Mutations in a nanobody designed against a Flavonifractor HTH domain-containing protein

The target was an HTH domain-containing protein from Flavonifractor.

Target sequence: MRDDKLLDYLKSSCHGRENRKSGRELARTLGINVKDLQKLVKRLRKKKNPIASDQYGYYYAATAAELCDSMDFLQGMADGLMEDIRSMRGCLDGYSERDGAANG

Starting nanobody, numbered sequentially along the chain rather than by an antibody scheme: QVQLQESGGGLVQAGGSLRLSCAASGSISSFARVGWYRQAPGKLRELVAAINHDGFLYYADSVKGRFTISRDNAKNTVYLQMNSLKAEDTAVYYCNASSRERSRRNEYWGQGTQVTVSS

Predicted structure:
């Protein structure tokens, strides 16, 4: 399975934050494109593998602290998306034309 | 900037208890995670306990059942209740907090408080 190959590589060659590798390097090593790599990482995380990441790459977390740091990084990205959504909600008042919605 | 200040460390006999406090200069409810690390001489700093913004708790296996992390958002304070202390718990304990900002992750550390457990 392709995700098993990625998991084995991360465990053997990217164990710990100091051994992180970029998505482009990992994709090149495994002979896949970056979009496929991202899907594999997502599947591995759903299977409860401690695949950590930051702005520089991916690694297999060596400690709870490393995994928590990666969770904090992902939380920051999620919070940013929620801020964008809240800002977009603020724009809805500019589309104020009411159109028969009450008789549905 | 958020500042963190630990207190409550000291010398205690094995089997005893201490409660560490970490006072924050800003709102702790705005952090993604608050927690406690420890570092013994010649050893790497390790995460001991943490509480995420959604209430998820982490404890290192070496302290489960003996240590309890809690927070009081109204007082902007994080606590570590340490019971049944052992010699191997001797370390400098650090309070740590992570911000929730998307593009710049700010991490804040206290200066540390010494815990010494005598046999």
């Amino acid at each position: 399975m392709r995700d098993d190959k990625l998991l084995d590589y991360l465990k053997s060659s990217c164990h710990g934050r100091e051994n992180r590798k970029s998505g482009r390097e990992l994709a090149r090593t495994l002979g896949i494109n970056v979009k496929d790599l991202q899907k594999l990482v997502k599947r591995l995380r759903k299977k409860k593998n401690p695949i950590a990441s930051d702005q520089y790459g991916y690694y297999y977390a060596a400690t709870a602290a490393e995994l928590c740091d990666s969770m904090d990084f992902l939380q920051g990205m999620a919070d940013g998306l929620m801020e964008d959504i809240r800002s977009m909600r603020g724009c809805l008042d500019g589309y104020s034309e009411r159109d028969g919605a009450a008789n549905g | 900037q958020v500042q963190l200040q630990e207190s409550g460390g000291g010398l205690v006999q094995a089997g005893g208890s201490l409660r560490l406090s970490c006072a924050a200069s800003g709102s702790i409810s705005s952090f993604a995670r608050v927690g406690w690390y420890r570092q013994a001489p010649g050893k790497l700093r390790e995460l001991v306990a943490a509480i995420n913004h959604d209430g998820f708790l982490y404890y290192a296996d070496s302290v489960k059942g003996r240590f309890t992390i809690s927070r009081d958002n109204a007082k902007n304070t994080v606590y570590l209740q340490m019971n049944s202390l052992k010699a191997e718990d001797t370390a400098v304990y650090y309070c740590n907090a992570s911000s929730r900002e998307r593009s710049r992750r700010n991490e804040y550390w206290g200066q540390g408080t010494q815990v010494t457990v005598s046999s």

All structures and effects on binding described here were predicted by computer, and none was measured.

Round 1 introduced R33S/S98T/R100N into the starting binder. R33 in CDR1 had packed against target C68 and D72 and formed salt bridges with D69 and D72. In CDR3, S98 had hydrogen-bonded to target D72, and R100 had paired with D79. The variant ranked far worse and could not be placed reliably on the target. Removing two positive charges from an acidic surface was a plausible cause, although the mutations were not separated.

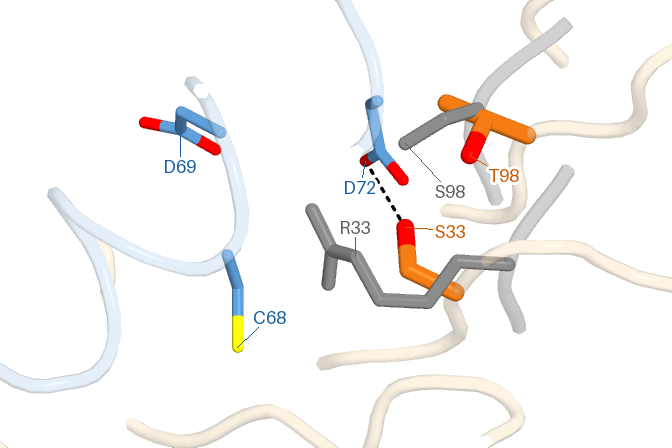
R33S and S98T near target C68, D69 and D72, with old side chains in gray, new ones in orange and target residues in blue. Each close-up shows one of several predicted models, with close polar atoms joined by dashes; a bond that most other predictions lack is treated as absent in the text.

Round 2 applied N52F/S103L to the starting design. N52 in CDR2 had only grazed target M71, and S103 in CDR3 had made no stable contact. The pair was predicted to boost binding greatly and became the running best. F52 packed against target C68 and M71, while L103 brushed Q55. An aromatic ring suits these sulfur-containing side chains and probably contributed, but its share of the gain was not isolated.

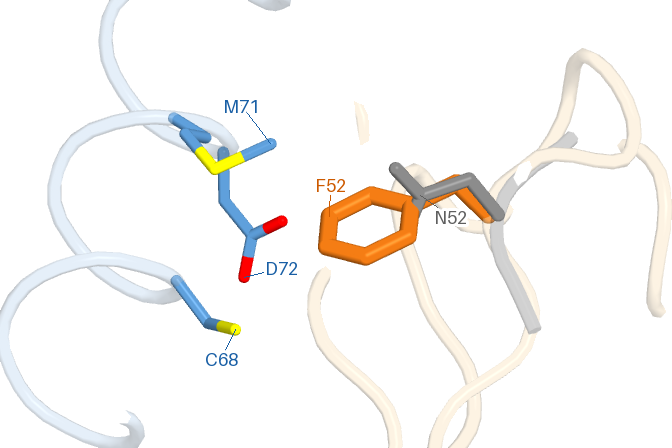
N52F beside target C68, M71 and D72.

Round 3 tested R33Y/F52L/L103A. R33 had bridged target D69 and D72, F52 had covered C68 and M71, and L103 had lightly touched Q55. This combination ranked far worse, with no dependable binding pose. Tyrosine cannot replace arginine's charge, and the two smaller side chains offered less nonpolar surface, so several losses may have added up.

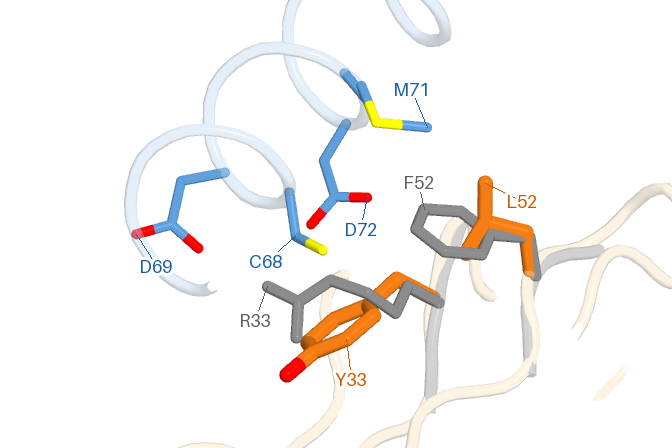
R33Y and F52L near target C68, D69, M71 and D72, with the variant laid onto the earlier design's pose.

In round 4, the mutations were Y58F/R105I. Y58 in CDR2 had rested on target A64, and R105 in CDR3 had formed salt bridges with D69 and D72. Binding was predicted to diminish. F58 still reached A64, whereas I105 packed on target F73. The likelier cost was at position 105, which gave up its contacts with the aspartates.

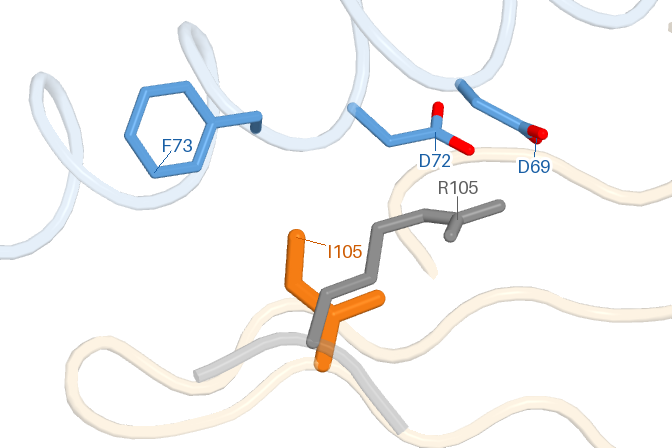
R105I with target D69, D72 and F73.

Round 5 combined F56I/L103G. F56 in CDR2 had been in marginal contact with target M71, as had L103 with Q55. The design ranked far worse, and its position on the target was uncertain. Such light contacts did not explain a loss of this size, though glycine may have loosened CDR3.

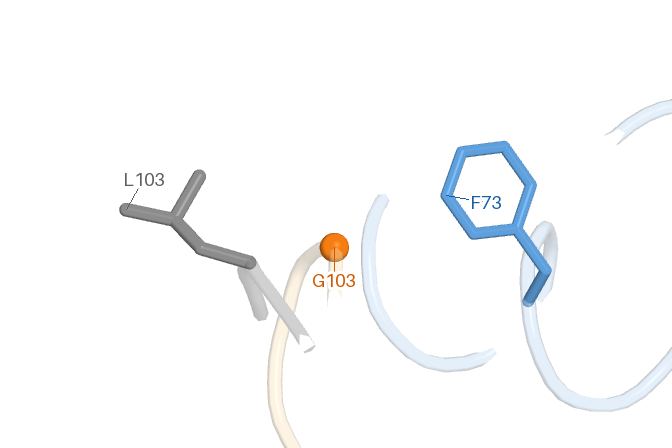
L103G near target F73.

Round 6 examined F52W/S98N, replacing the ring on target C68 and M71 and the serine hydrogen-bonded to D72. A large drop in binding was predicted, and no trustworthy pose emerged. Both replacements were bulkier than the originals, so crowding at either site was possible.

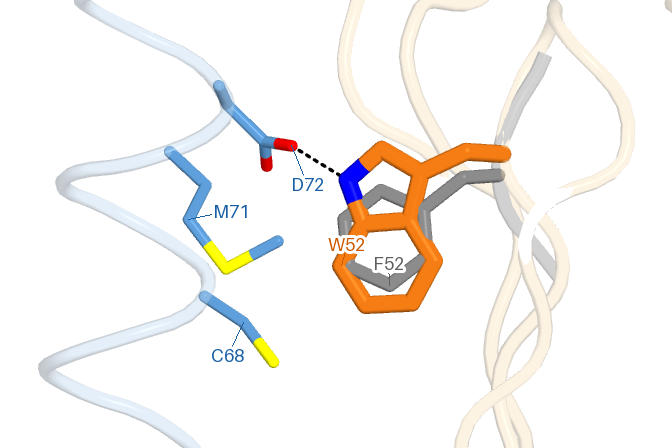
F52W beside target C68, M71 and D72.

Round 7 brought together F52Y/F56A/R102K. F52 had packed on target C68 and M71, F56 had skimmed M71, and R102 in CDR3 had lain against G80. The result ranked far below the running best and lacked a well-defined pose. A hydroxyl at 52 and the loss of the ring at 56 may have disturbed the packing around M71, but an effect of the lysine could not be excluded.

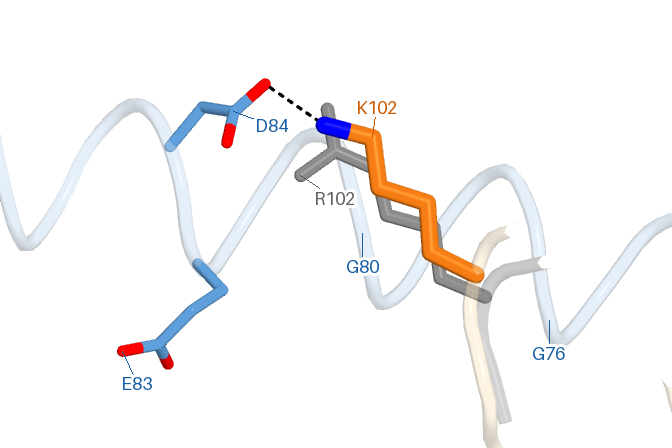
R102K near target G76, G80, E83 and D84.

Round 8 made F52R/S98W/L103N, at positions that had contacted target C68 and M71, D72, and Q55, respectively. These mutations were predicted to diminish binding sharply, and the complex could not be modelled with confidence. Arginine would bring a charge to a nonpolar patch, and tryptophan would need much more room than serine. Either could have been disruptive.

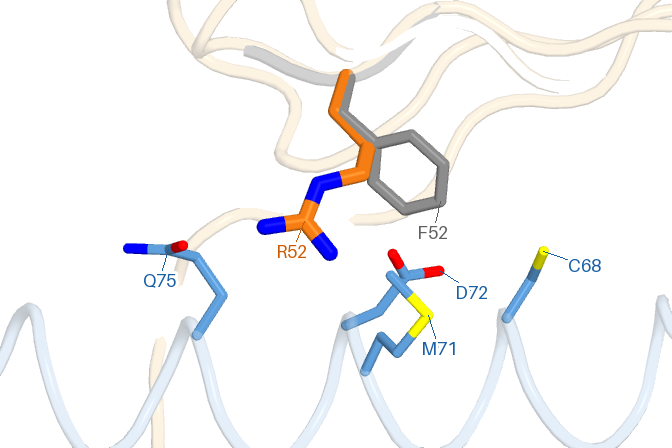
F52R near target C68, M71, D72 and Q75, with the variant laid onto the earlier design's pose.

Round 9 introduced A32L/H53R/R100L. A32 in CDR1 had touched target D72, H53 in CDR2 had packed on and hydrogen-bonded to Q75, and R100 had formed a salt bridge with D79. The variant ranked better and became the running best. L32 extended across target D72 and Q75, R53 took over the bridge to D79, and L100 settled on F73 and G76. The gain probably came from adding packing while keeping a charged partner for D79. Because glycine has no side chain, G76 leaves room for a leucine to lie close to the helix.

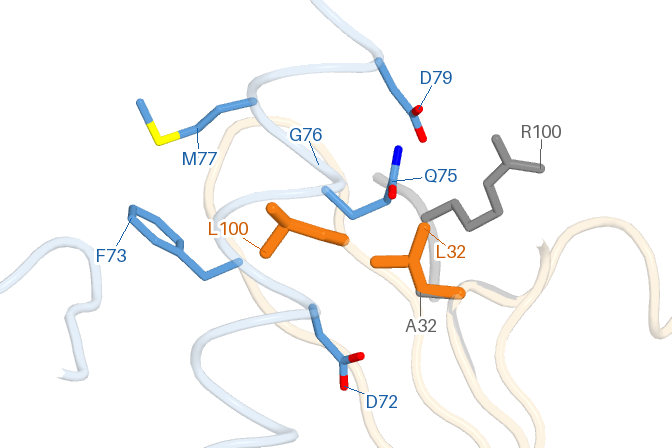
R100L and A32L with target D72, F73, Q75, G76, M77 and D79, with the old binder laid onto the new pose.

Round 10 tested R33F/R105D. Both arginines had formed salt bridges with target D69 and D72, and R105 had also sat near the like-charged target R17. The pair ranked far worse and yielded no credible pose. The aspartates had lost these positive partners and been offered another negative charge, which probably outweighed any relief near R17.

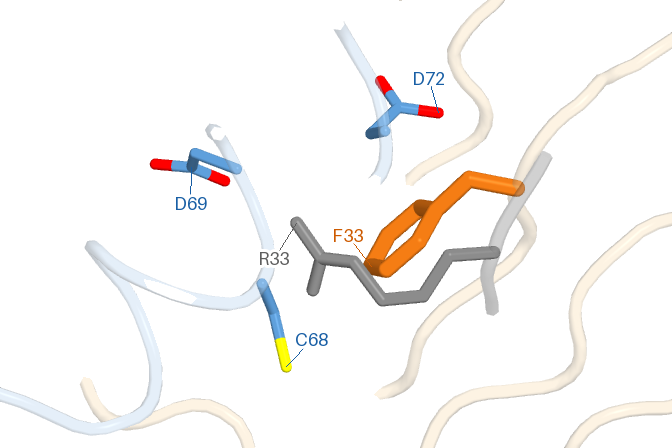
R33F beside target C68, D69 and D72.

In round 11, R53N/L100S replaced the arginine paired with target D79 and the leucine lying on F73 and G76. The prediction was for diminished binding. N53 made no lasting contact, and S100 scarcely reached G76. Both short polar side chains appeared unable to do the work of the longer ones.

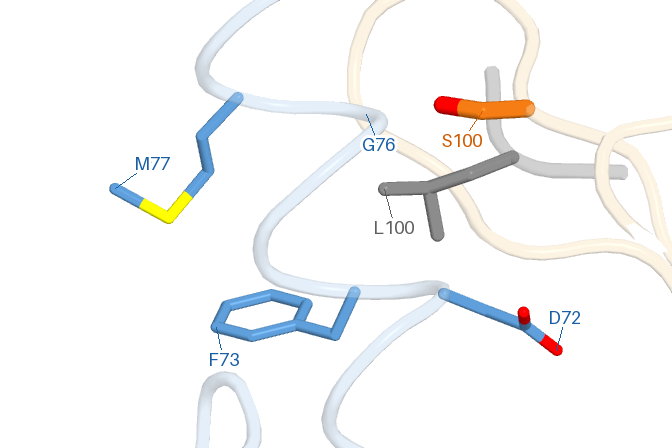
L100S with target D72, F73, G76 and M77.

Round 12 combined V34L/R105L/E107H. V34 in CDR1 had made no stable target contact. R105 had bridged target D69 and D72 while lying near R17, and E107 in CDR3 had placed its negative charge close to D69. This set was predicted to boost binding and became the running best. L34 stayed off the target, L105 packed against D69 and D72, and H107 hydrogen-bonded to D69. Elsewhere, binder L32 gained target G76 and L100 gained M77, while framework Y37 lost A65. Relief of like-charge repulsion at both 105 and 107 may have offset the lost salt bridges. Unlike the isoleucine in round 4, leucine also stayed in contact with the aspartates.

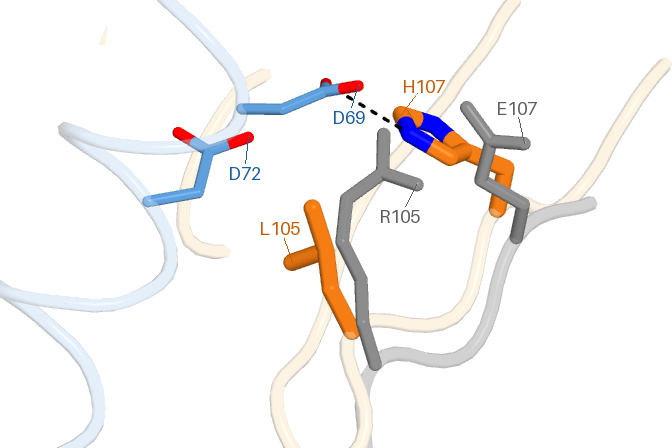
R105L and E107H beside target D69 and D72.

Round 13 applied L32I/Y58F/L100Y. L32 had spanned target D72, Q75 and G76, Y58 had touched A64, and L100 had covered F73, G76 and M77. The ranking was essentially unchanged, and the running best was retained. I32 lost only G76, and F58 and Y100 kept their predecessors' contacts. Binder L103 lost its packing on target M77 and a backbone hydrogen bond to Q55, both present in the running best. The mutated sites appeared to tolerate similar, largely nonpolar side chains.

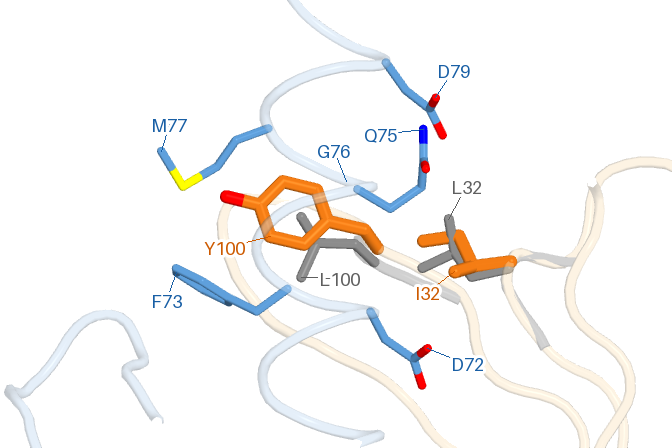
L32I and L100Y with target D72, F73, Q75, G76, M77 and D79.

Round 14 examined R53K/N106V. R53 had paired with target D79, and N106 in CDR3 had lacked a stable contact. The variant ranked about level with the running best and was not carried forward. K53 preserved the salt bridge and V106 remained off the target, suggesting that either positive residue could serve at 53. The backbone bond from L103 to target Q55 was again lost without evident cost.

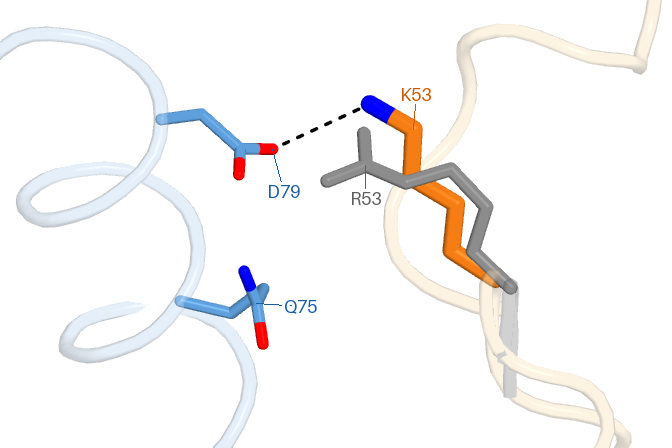
R53K near target Q75 and D79.

Round 15 made R53F/L103G/L105S. R53 had bridged target D79, L103 had contacted Q55 and M77, and L105 had packed on D69 and D72. The design ranked worse. F53 lay on target Q75 with no salt bridge, G103 only grazed Q55 and F73, and S105 hardly reached D69. Binder L32 also lost target Q75 and G76, and L100 lost M77. The decline was consistent with a missing charge pair and thinner packing across the interface.

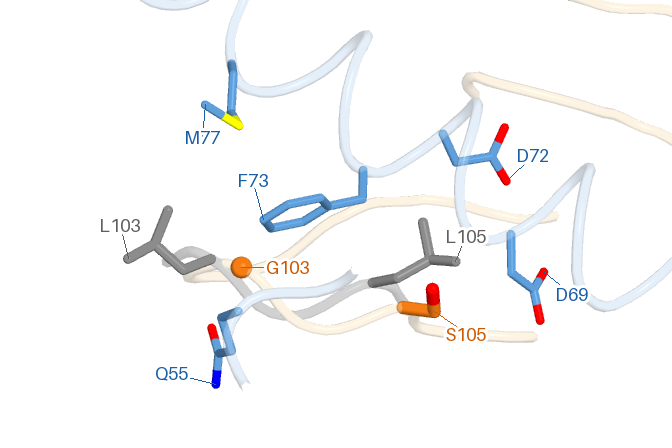
L103G and L105S with target Q55, D69, D72, F73 and M77.

Round 16 tested F52L/L103S. F52 had packed on target C68 and M71, and L103 had rested on M77 with its backbone bonded to Q55. The pair was predicted to diminish binding. L52 kept M71 but lost C68, and S103 merely brushed Q55 and F73. Binder R53 gained a contact with target Q75, but this apparently did not make up for the reduced cover of sulfur-containing residues.

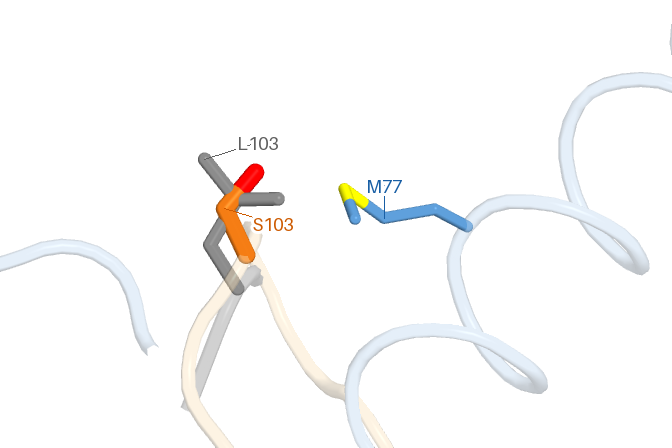
L103S near target M77.

Round 17 introduced F52Y/S98D, changing the ring on target C68 and M71 and the serine bonded to D72. The variant ranked far worse. Y52 contacted only M71, and D98 lay against D72, with its negative charge close to both target D69 and D72. Binder L103 lost target M77, and H107 lost its hydrogen bond to D69. Repulsion among the aspartates was a likely cause, although the tyrosine may have contributed.

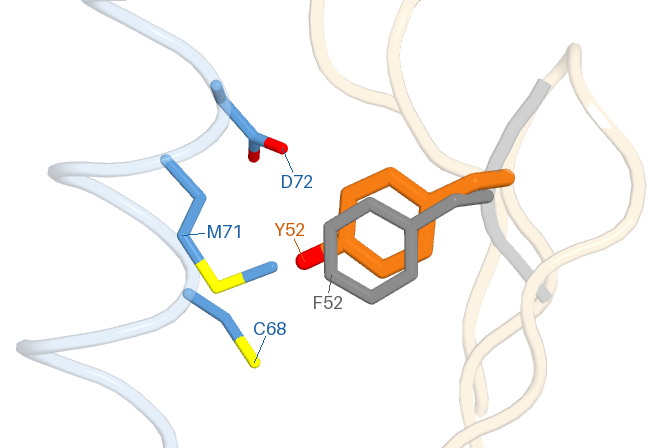
F52Y beside target C68, M71 and D72.

The best design overall came from round 12. It carried A32L/V34L/N52F/H53R/R100L/S103L/R105L/E107H, ranked far better than the start and had a confidently predicted interface.

Final sequence: QVQLQESGGGLVQAGGSLRLSCAASGSISSFLRLGWYRQAPGKLRELVAAIFRDGFLYYADSVKGRFTISRDNAKNTVYLQMNSLKAEDTAVYYCNASSLERLRLNHYWGQGTQVTVSS

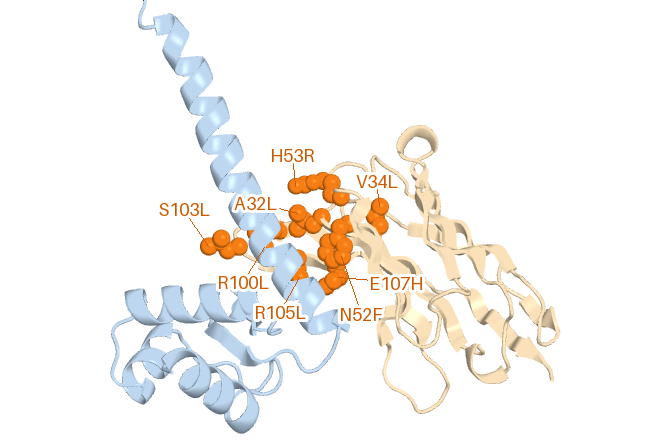
The whole final complex, with the target in pale blue, the binder in pale orange and side chains that differ from the start as orange spheres.

Taken together, the predictions favored a binder that supplied charged or polar partners to the aspartates in the target's A64 to D79 stretch and covered the nonpolar surface around them. Target D69 and D72 were met by a positive R33, a small hydrogen-bonding S98 and H107 in place of an acid. Target D79 was served by arginine or lysine at binder position 53.

For packing, the predictions favored phenylalanine at binder position 52 against target C68 and M71, leucine or isoleucine at 32 against D72 and Q75, and leucine or tyrosine at 100 over F73, G76 and M77. Leucines at 103, near target M77, and at 105, against D69 and D72, completed the CDR3 surface. Framework L47 covered target A65 and C68, and either tyrosine or phenylalanine at 58 reached A64.

The predictions argued against acidic residues near target D69 and D72, against leaving D79 unpaired, and against shrinking the binder's leucines at 100, 103 and 105. Every variant that replaced R33, F52, F56 or S98 also ranked worse. Because each round changed several residues at once, these preferences rested on recurring patterns rather than isolated effects.